The target was a BPSL0067 family protein from Pseudomonadota: MPFVYSAVDSLKNHALVGTGQCAVLVQTYVNVGLTKTWKAGAKVLGNPNIQKGTAIATFVNGKYPTGSQDKHAAFYLKQDANYVYVMDQWAHDKRKPTVSARPLRKKGGMQRDGTYPDASNNAEAFYIIEKE

The starting design was a 93-residue minibinder: QRYNFRDDDLFRALARLDERRDLREFKEAMEAALRYFARRGDRARPFRLFRRLLRHARERGDARAVRFYEEMVEAAREGDGQAMEELLMEYTR

Modelled complex:
Amino acid sequence: MPFVYSAVDSLKNHALVGTGQCAVLVQTYVNVGLTKTWKAGAKVLGNPNIQKGTAIATFVNGKYPTGSQDKHAAFYLKQDANYVYVMDQWAHDKRKPTVSARPLRKKGGMQRDGTYPDASNNAEAFYIIEKE
Amino acid sequence: QRYNFRDDDLFRALARLDERRDLREFKEAMEAALRYFARRGDRARPFRLFRRLLRHARERGDARAVRFYEEMVEAAREGDGQAMEELLMEYTR
């Protein structure tokens, strides 16, 4: 079952929460739990039935990655044919001093090794967060 | 800003909060420090901080803290900020 934060718009311009890691935002506002318990739900891009405020993330081979690459988590806002719009935080990105909305464009589909090109910024890389 | 991010001051503040088991304040101070390091793209300072805290925990014989800082050192070496956050959540639960 998806995790939805119905007040997601209220997060705009909020100070970074926790350490400012992207997944911490969704962990703070919905009960998604530890990232090791996450599994990939439905793909986001092209799915007309996603409620605003749904927690979404990137996955590699069905799991949220460990380490420093190919991972991002955010709240879903809306989409069109080529963009997924999200509310997120990201301490490493100096352009994002606060929680803020941004568009993600299509940057390429799944590669042979199960990763996506530029996954953290790629509309095609995101799935609804489910728990095991 | 509520926290001083000079290395010696940060070490002393965190070590004291941990020793006193003031885990709410320890968590807040650690989150602020890690956020500050992440925004600067600084992987070296968290690694050094946790190694120093680990040594301090060993000198005090605090086995629970030793295990925590060992894991934080490894997460910092890998640049895994999310792992550090989740370890902190568990330690301060």

The site consisted mostly of target loops around a short helical stretch bearing A23, V24 and Q27. Binder helix 2 laid E31, L34 and R35 against the target loop containing L16, G18 and T19, while its A38 and R39 reached the target loop running from A91 to K96. Binder helix 5 presented Q82, E85 and E86 to a surface formed by target T19, A23, V24, Q27, L34 and T35. Just ahead of that helix, binder D80 formed a salt bridge with target K71.

Every structure and binding outcome described here was predicted by computation, and none was measured. Each round tested one swap against the parent sequence, meaning the best design up to that point.

## Round 1: Q82D

Predicted binding strength for the Q82D variant was higher than for the starting design. On binder helix 5, glutamine had rested against target A23 and T35 and hydrogen-bonded to target Q27. Aspartate gave up Q27 and T35, instead forming hydrogen bonds with the target's A23 backbone and Y64, along with a salt bridge to its K71. A short carboxylate probably suited this cluster of donors and positive charge better than a neutral amide. Q82D was carried forward.

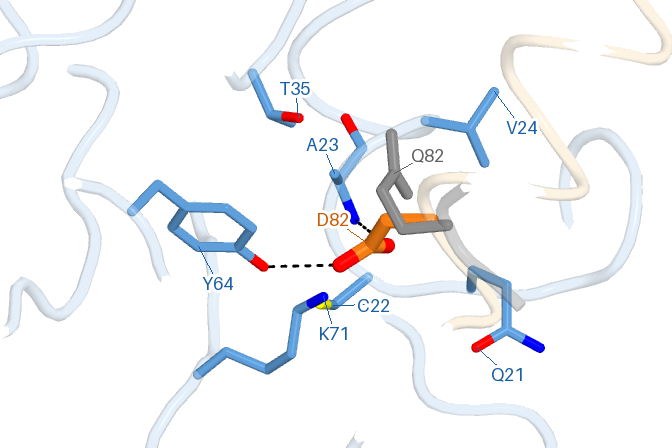
Q82D is shown with the old side chain in gray, the new one in orange, and target residues, including A23, Y64 and K71, in blue. Dashes in these pictures mark polar contacts in a single prediction; the text counts only contacts that most of the models share.

## Round 2: M84Q

Checked in silico, M84Q looked like an upgrade on the parent sequence. Neither methionine nor glutamine at this helix 5 position kept up any contact with the target, so the interface offered no explanation. An effect on the binder's own helix or surface was possible. The swap joined Q82D in the parent sequence.

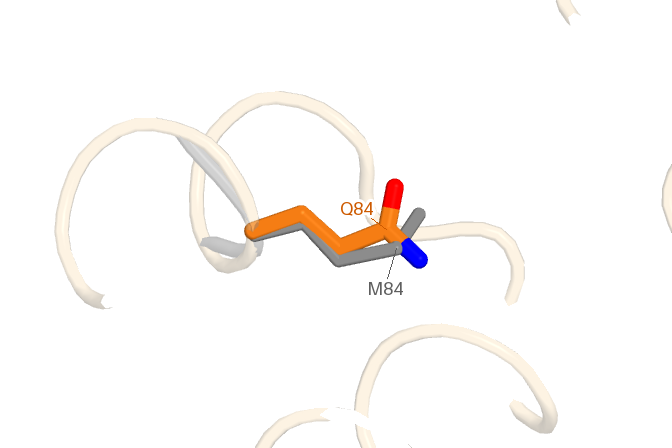
M84Q is shown with no target residue near enough to draw.

## Round 3: E31D

The E31D variant's engagement with the target was predicted to fade sharply. Glutamate on binder helix 2 had lain against target G18 and T19, but the aspartate variant could not be placed reliably on the target, leaving its contacts unknown. The swap preserved the charge and drew it closer to the binder backbone, though why that cost so much was unclear. Glutamate was retained.

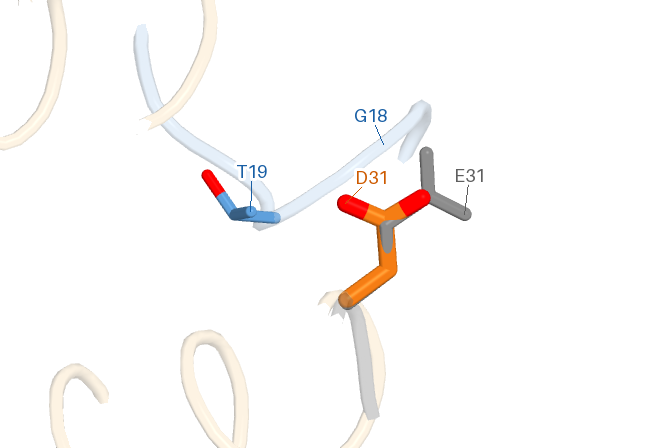
The E31D variant is laid onto the earlier design's pose, beside target G18 and T19.

## Round 4: E85S

For the E85S variant, computed binding strength was far higher than for the parent sequence. Glutamate on binder helix 5 had touched target G18, T19 and V24, with hydrogen bonds to T19 and its backbone. Serine touched only T19 and still hydrogen-bonded to it. Contacts appeared elsewhere, between binder A38 and target A91, binder R39 and target K94, and binder E86 and target Q27. The smaller side chain may have relieved crowding and let both helices settle against the target. E85S was carried forward.

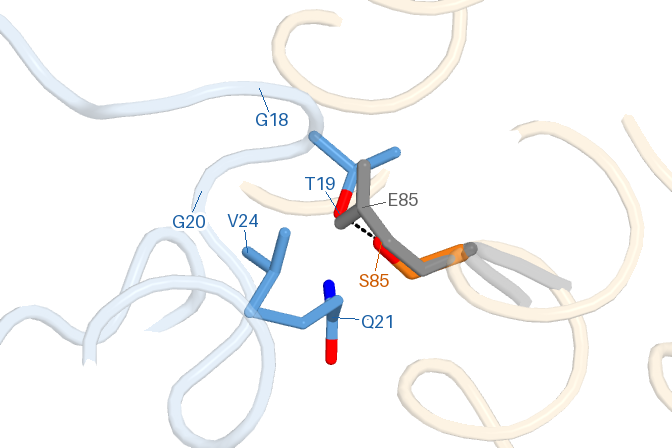
E85S is shown among target G18, T19 and V24.

## Round 5: S85D

In silico, S85D looked like a large downgrade. Aspartate preserved the hydrogen bond to target T19 and also reached target V24, as glutamate had. Binder A38 lost target A91, binder R39 shifted from target K94 to A91, and binder E90 lost target L34. The hydrogen bond was evidently insufficient, and added bulk or charge probably disturbed the wider fit. Serine stayed.

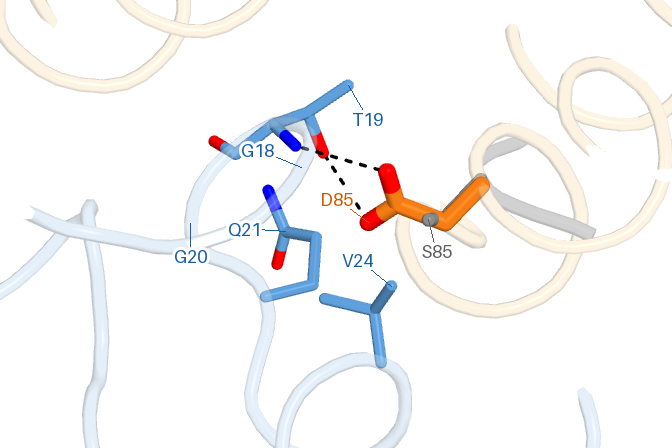
S85D is shown near target T19, G20 and V24.

## Round 6: D82W

With D82W, modelled engagement with the target fell steeply. Tryptophan leaned on target Q21, C22 and K71, but lacked aspartate's salt bridge and its hydrogen bonds to target A23 and Y64. Binder A38 and D80 also lost contacts, although binder M89 gained some. A large aromatic surface appeared to be a poor substitute for matched polar interactions, and aspartate was kept.

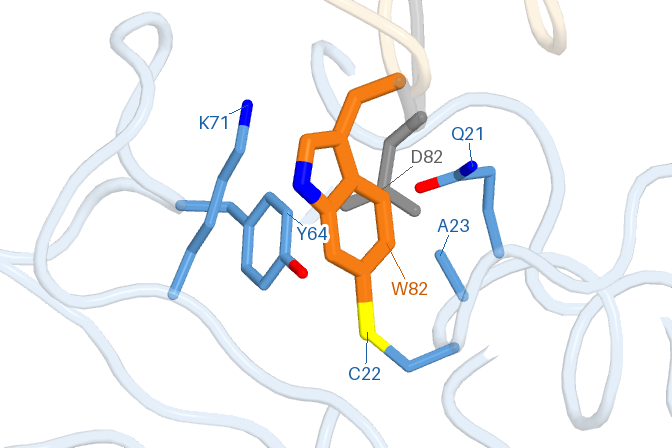
D82W is shown with target Q21, C22, A23, Y64 and K71.

## Round 7: R39E

Predicted binding strength for the R39E variant was about level with the parent sequence. Arginine on binder helix 2 had lain against target K94 and hydrogen-bonded to the backbone of target K96. Glutamate only grazed target L16, A91 and K94. Since even a charge reversal made little difference, the arginine contacts probably contributed little overall. The swap was not adopted.

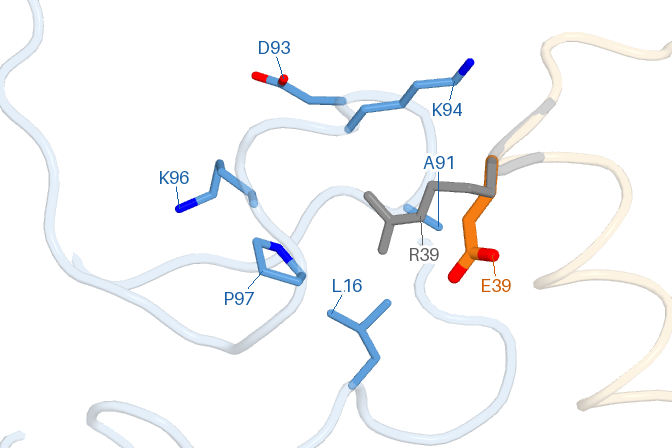
R39E is shown near target L16, A91, K94 and K96.

## Round 8: S85F

When modelled, S85F came out as a severe downgrade. Phenylalanine pressed against target T19 and V24 but could not supply serine's hydrogen bond, and binder A38 lost its contacts with target A91 and H92. Glutamate, aspartate and phenylalanine had all reached V24 and all fared much worse than serine, which suggested a limit on size regardless of charge. The parent sequence was unchanged.

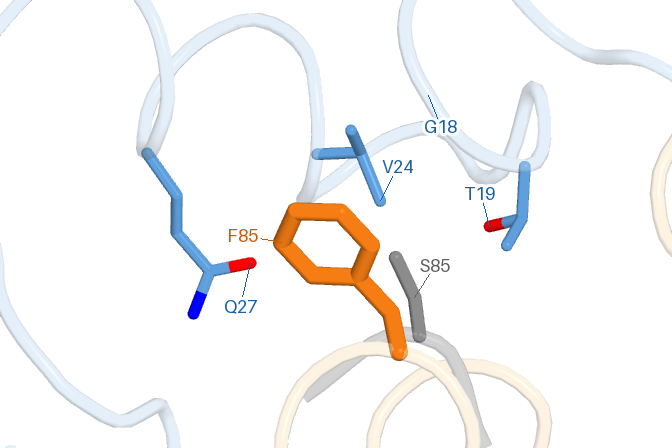
S85F is shown beside target T19, V24 and Q27.

## Round 9: E31L

The E31L variant's engagement with the target was predicted to weaken. Leucine covered target G18 and T19 just as glutamate had, but farther along helix 2, binder A38 parted from target A91 and H92, and binder R39 from target K94. A branched hydrophobic side chain may have seated the helix differently on this polar stretch of loop. The swap was set aside.

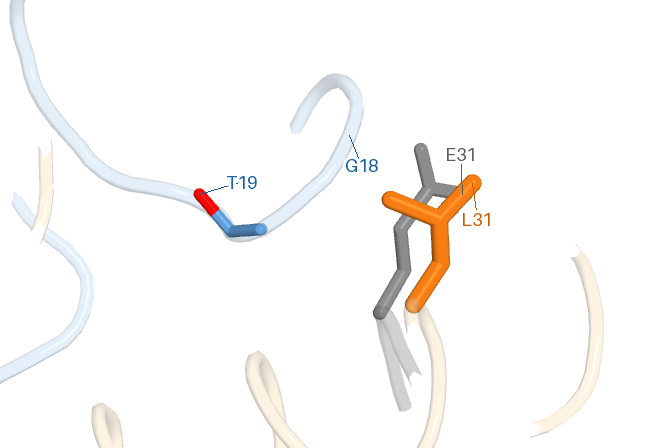
E31L is shown against target G18 and T19.

## Round 10: E78K

Computed binding strength for the E78K variant roughly matched that of the parent sequence. From binder helix 4, both glutamate and lysine merely brushed target T66, G67 and S68. Binder D80 lost its hydrogen bond to the target G67 backbone without apparent cost. Charge seemed to matter little at this edge of the interface, and glutamate remained.

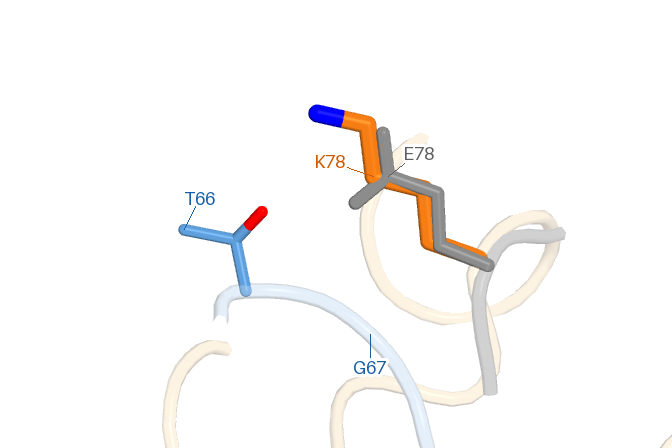
E78K is shown near target T66 and G67.

## Round 11: E78H

Checked in silico, E78H looked like a wash. Histidine made only glancing contact with target G67 and S68, on the same loop that glutamate had skirted. The ring probably sat too far out on the rim to add useful packing, and it was not carried forward.

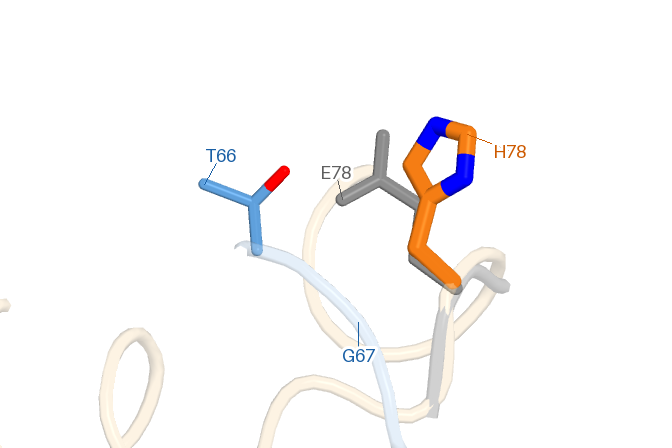
E78H is shown alongside target T66 and G67.

## Round 12: D22E

The D22E variant's modelled engagement with the target held steady. This binder loop position had no lasting contact with the target as either aspartate or glutamate. Lengthening a side chain outside the interface while keeping its charge would be expected to do little. The parent sequence kept aspartate.

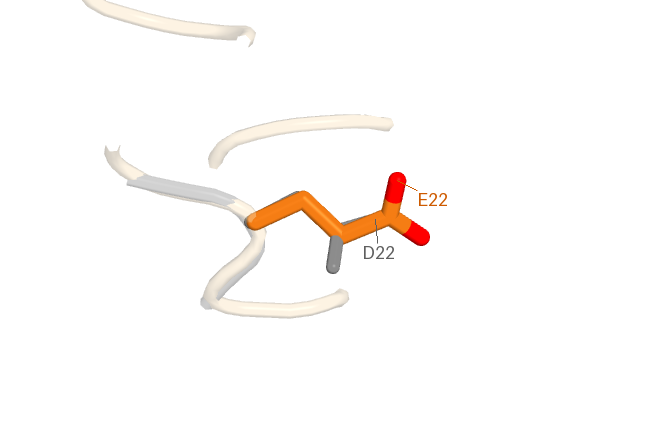
D22E is shown with no target residue within drawing distance.

## Round 13: E31S

For the E31S variant, predicted binding strength was comparable to that of the parent sequence. Serine still met target G18 and T19, suggesting that neither the length nor the charge of glutamate was essential. Set beside the leucine result, this pointed to a preference for polar side chains. The swap was not retained.

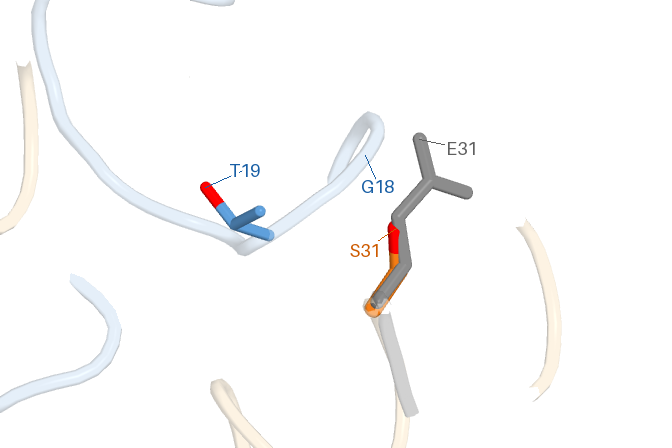
E31S is shown next to target G18 and T19.

## Round 14: E31D

Modelled on the current parent sequence, E31D looked like neither an upgrade nor a downgrade. Aspartate kept glutamate's contacts with target G18 and T19 and added a hydrogen bond to the T19 backbone.

The same swap had fared far worse in round 3, and the two backgrounds differed only by E85S. Binder positions 31 and 85 both touched target T19, so aspartate may have been hard to accommodate while a glutamate occupied position 85. Without a reliable structure from the earlier round, that reading remained tentative. Binder E31 stayed.

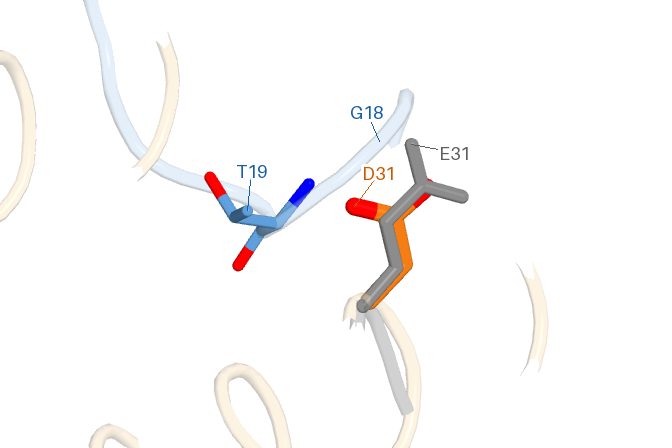
E31D is shown with target G18 and T19.

## Round 15: E78R

With E78R, engagement with the target was predicted to remain much the same. Where glutamate had only skimmed the loop, arginine hydrogen-bonded to the backbone of target T66. Meanwhile, binder D80 lost both its packing and its hydrogen bond with target G67. The changes may have cancelled, or may each have been minor. Arginine was not adopted.

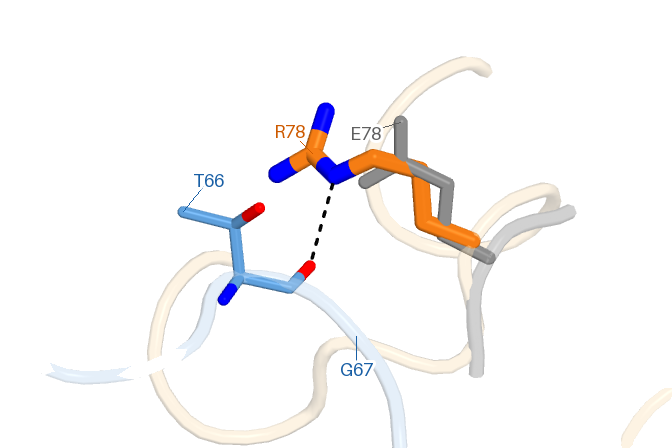
E78R is shown beside target T66 and G67.

## Round 16: L34Y

Computed binding strength for the L34Y variant was lower than for the parent sequence. Tyrosine on binder helix 2 rested on target T19, as leucine had. The hydrogen bond from the binder A38 backbone to target H92 disappeared, as did the contact between binder E90 and target L34. The larger, more rigid side chain may have fitted less well over T19. The binder kept its leucine.

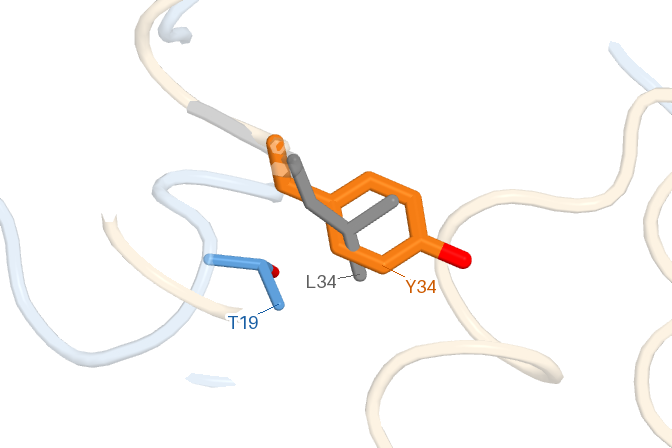
Binder swap L34Y is shown against target T19.

## Round 17: G79D

In silico, G79D appeared to make little difference. Glycine in this binder loop had scarcely reached target G67 and S68, whereas aspartate settled against S68. The binder's A38 hydrogen bond and E90 contact were lost just as with L34Y, so those losses alone were unlikely to explain that earlier decline. Glycine was retained.

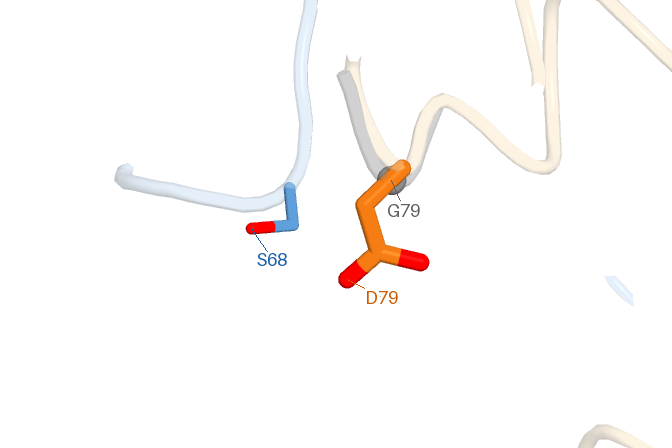
G79D is shown next to target S68.

## The final design and the target's preferences

The best design overall combined Q82D/M84Q/E85S: QRYNFRDDDLFRALARLDERRDLREFKEAMEAALRYFARRGDRARPFRLFRRLLRHARERGDARAVRFYEEMVEAAREGDGDAQSELLMEYTR

It was predicted to bind far better than the starting design, and its interface was modelled with confidence.

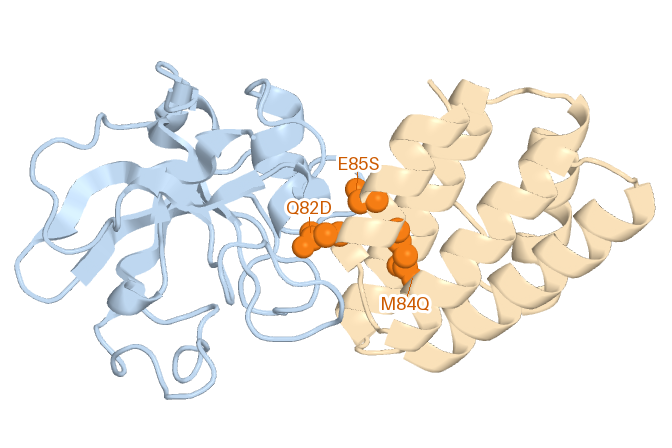
The whole final complex is shown with the target in pale blue, the binder in pale orange, and the side chains that differ from the start as orange spheres.

The predictions favored short polar side chains at two places on binder helix 5. Position 82 did best with aspartate, matched to the target's A23 backbone, Y64 and K71. Position 85 did best with serine, which hydrogen-bonded to target T19 and stayed clear of V24. Glutamine was preferred to methionine at binder position 84, for reasons the contacts did not reveal. On helix 2, leucine was favored over tyrosine at position 34, and position 31 accepted glutamate, serine or aspartate once serine occupied 85.

Binder R35, A38, D80 and E86 supplied further polar and packing contacts, and binder M89 and E90 touched target V24 and L34 respectively, but none of these was varied. The swaps tried at binder positions 22, 39, 78 and 79 changed little.

The predictions argued against tryptophan at binder position 82, acidic or bulky residues at 85, tyrosine at 34, leucine at 31, and aspartate at 31 alongside glutamate at 85. Above all, they favored a compact acid facing target K71 and an uncrowded fit around target T19.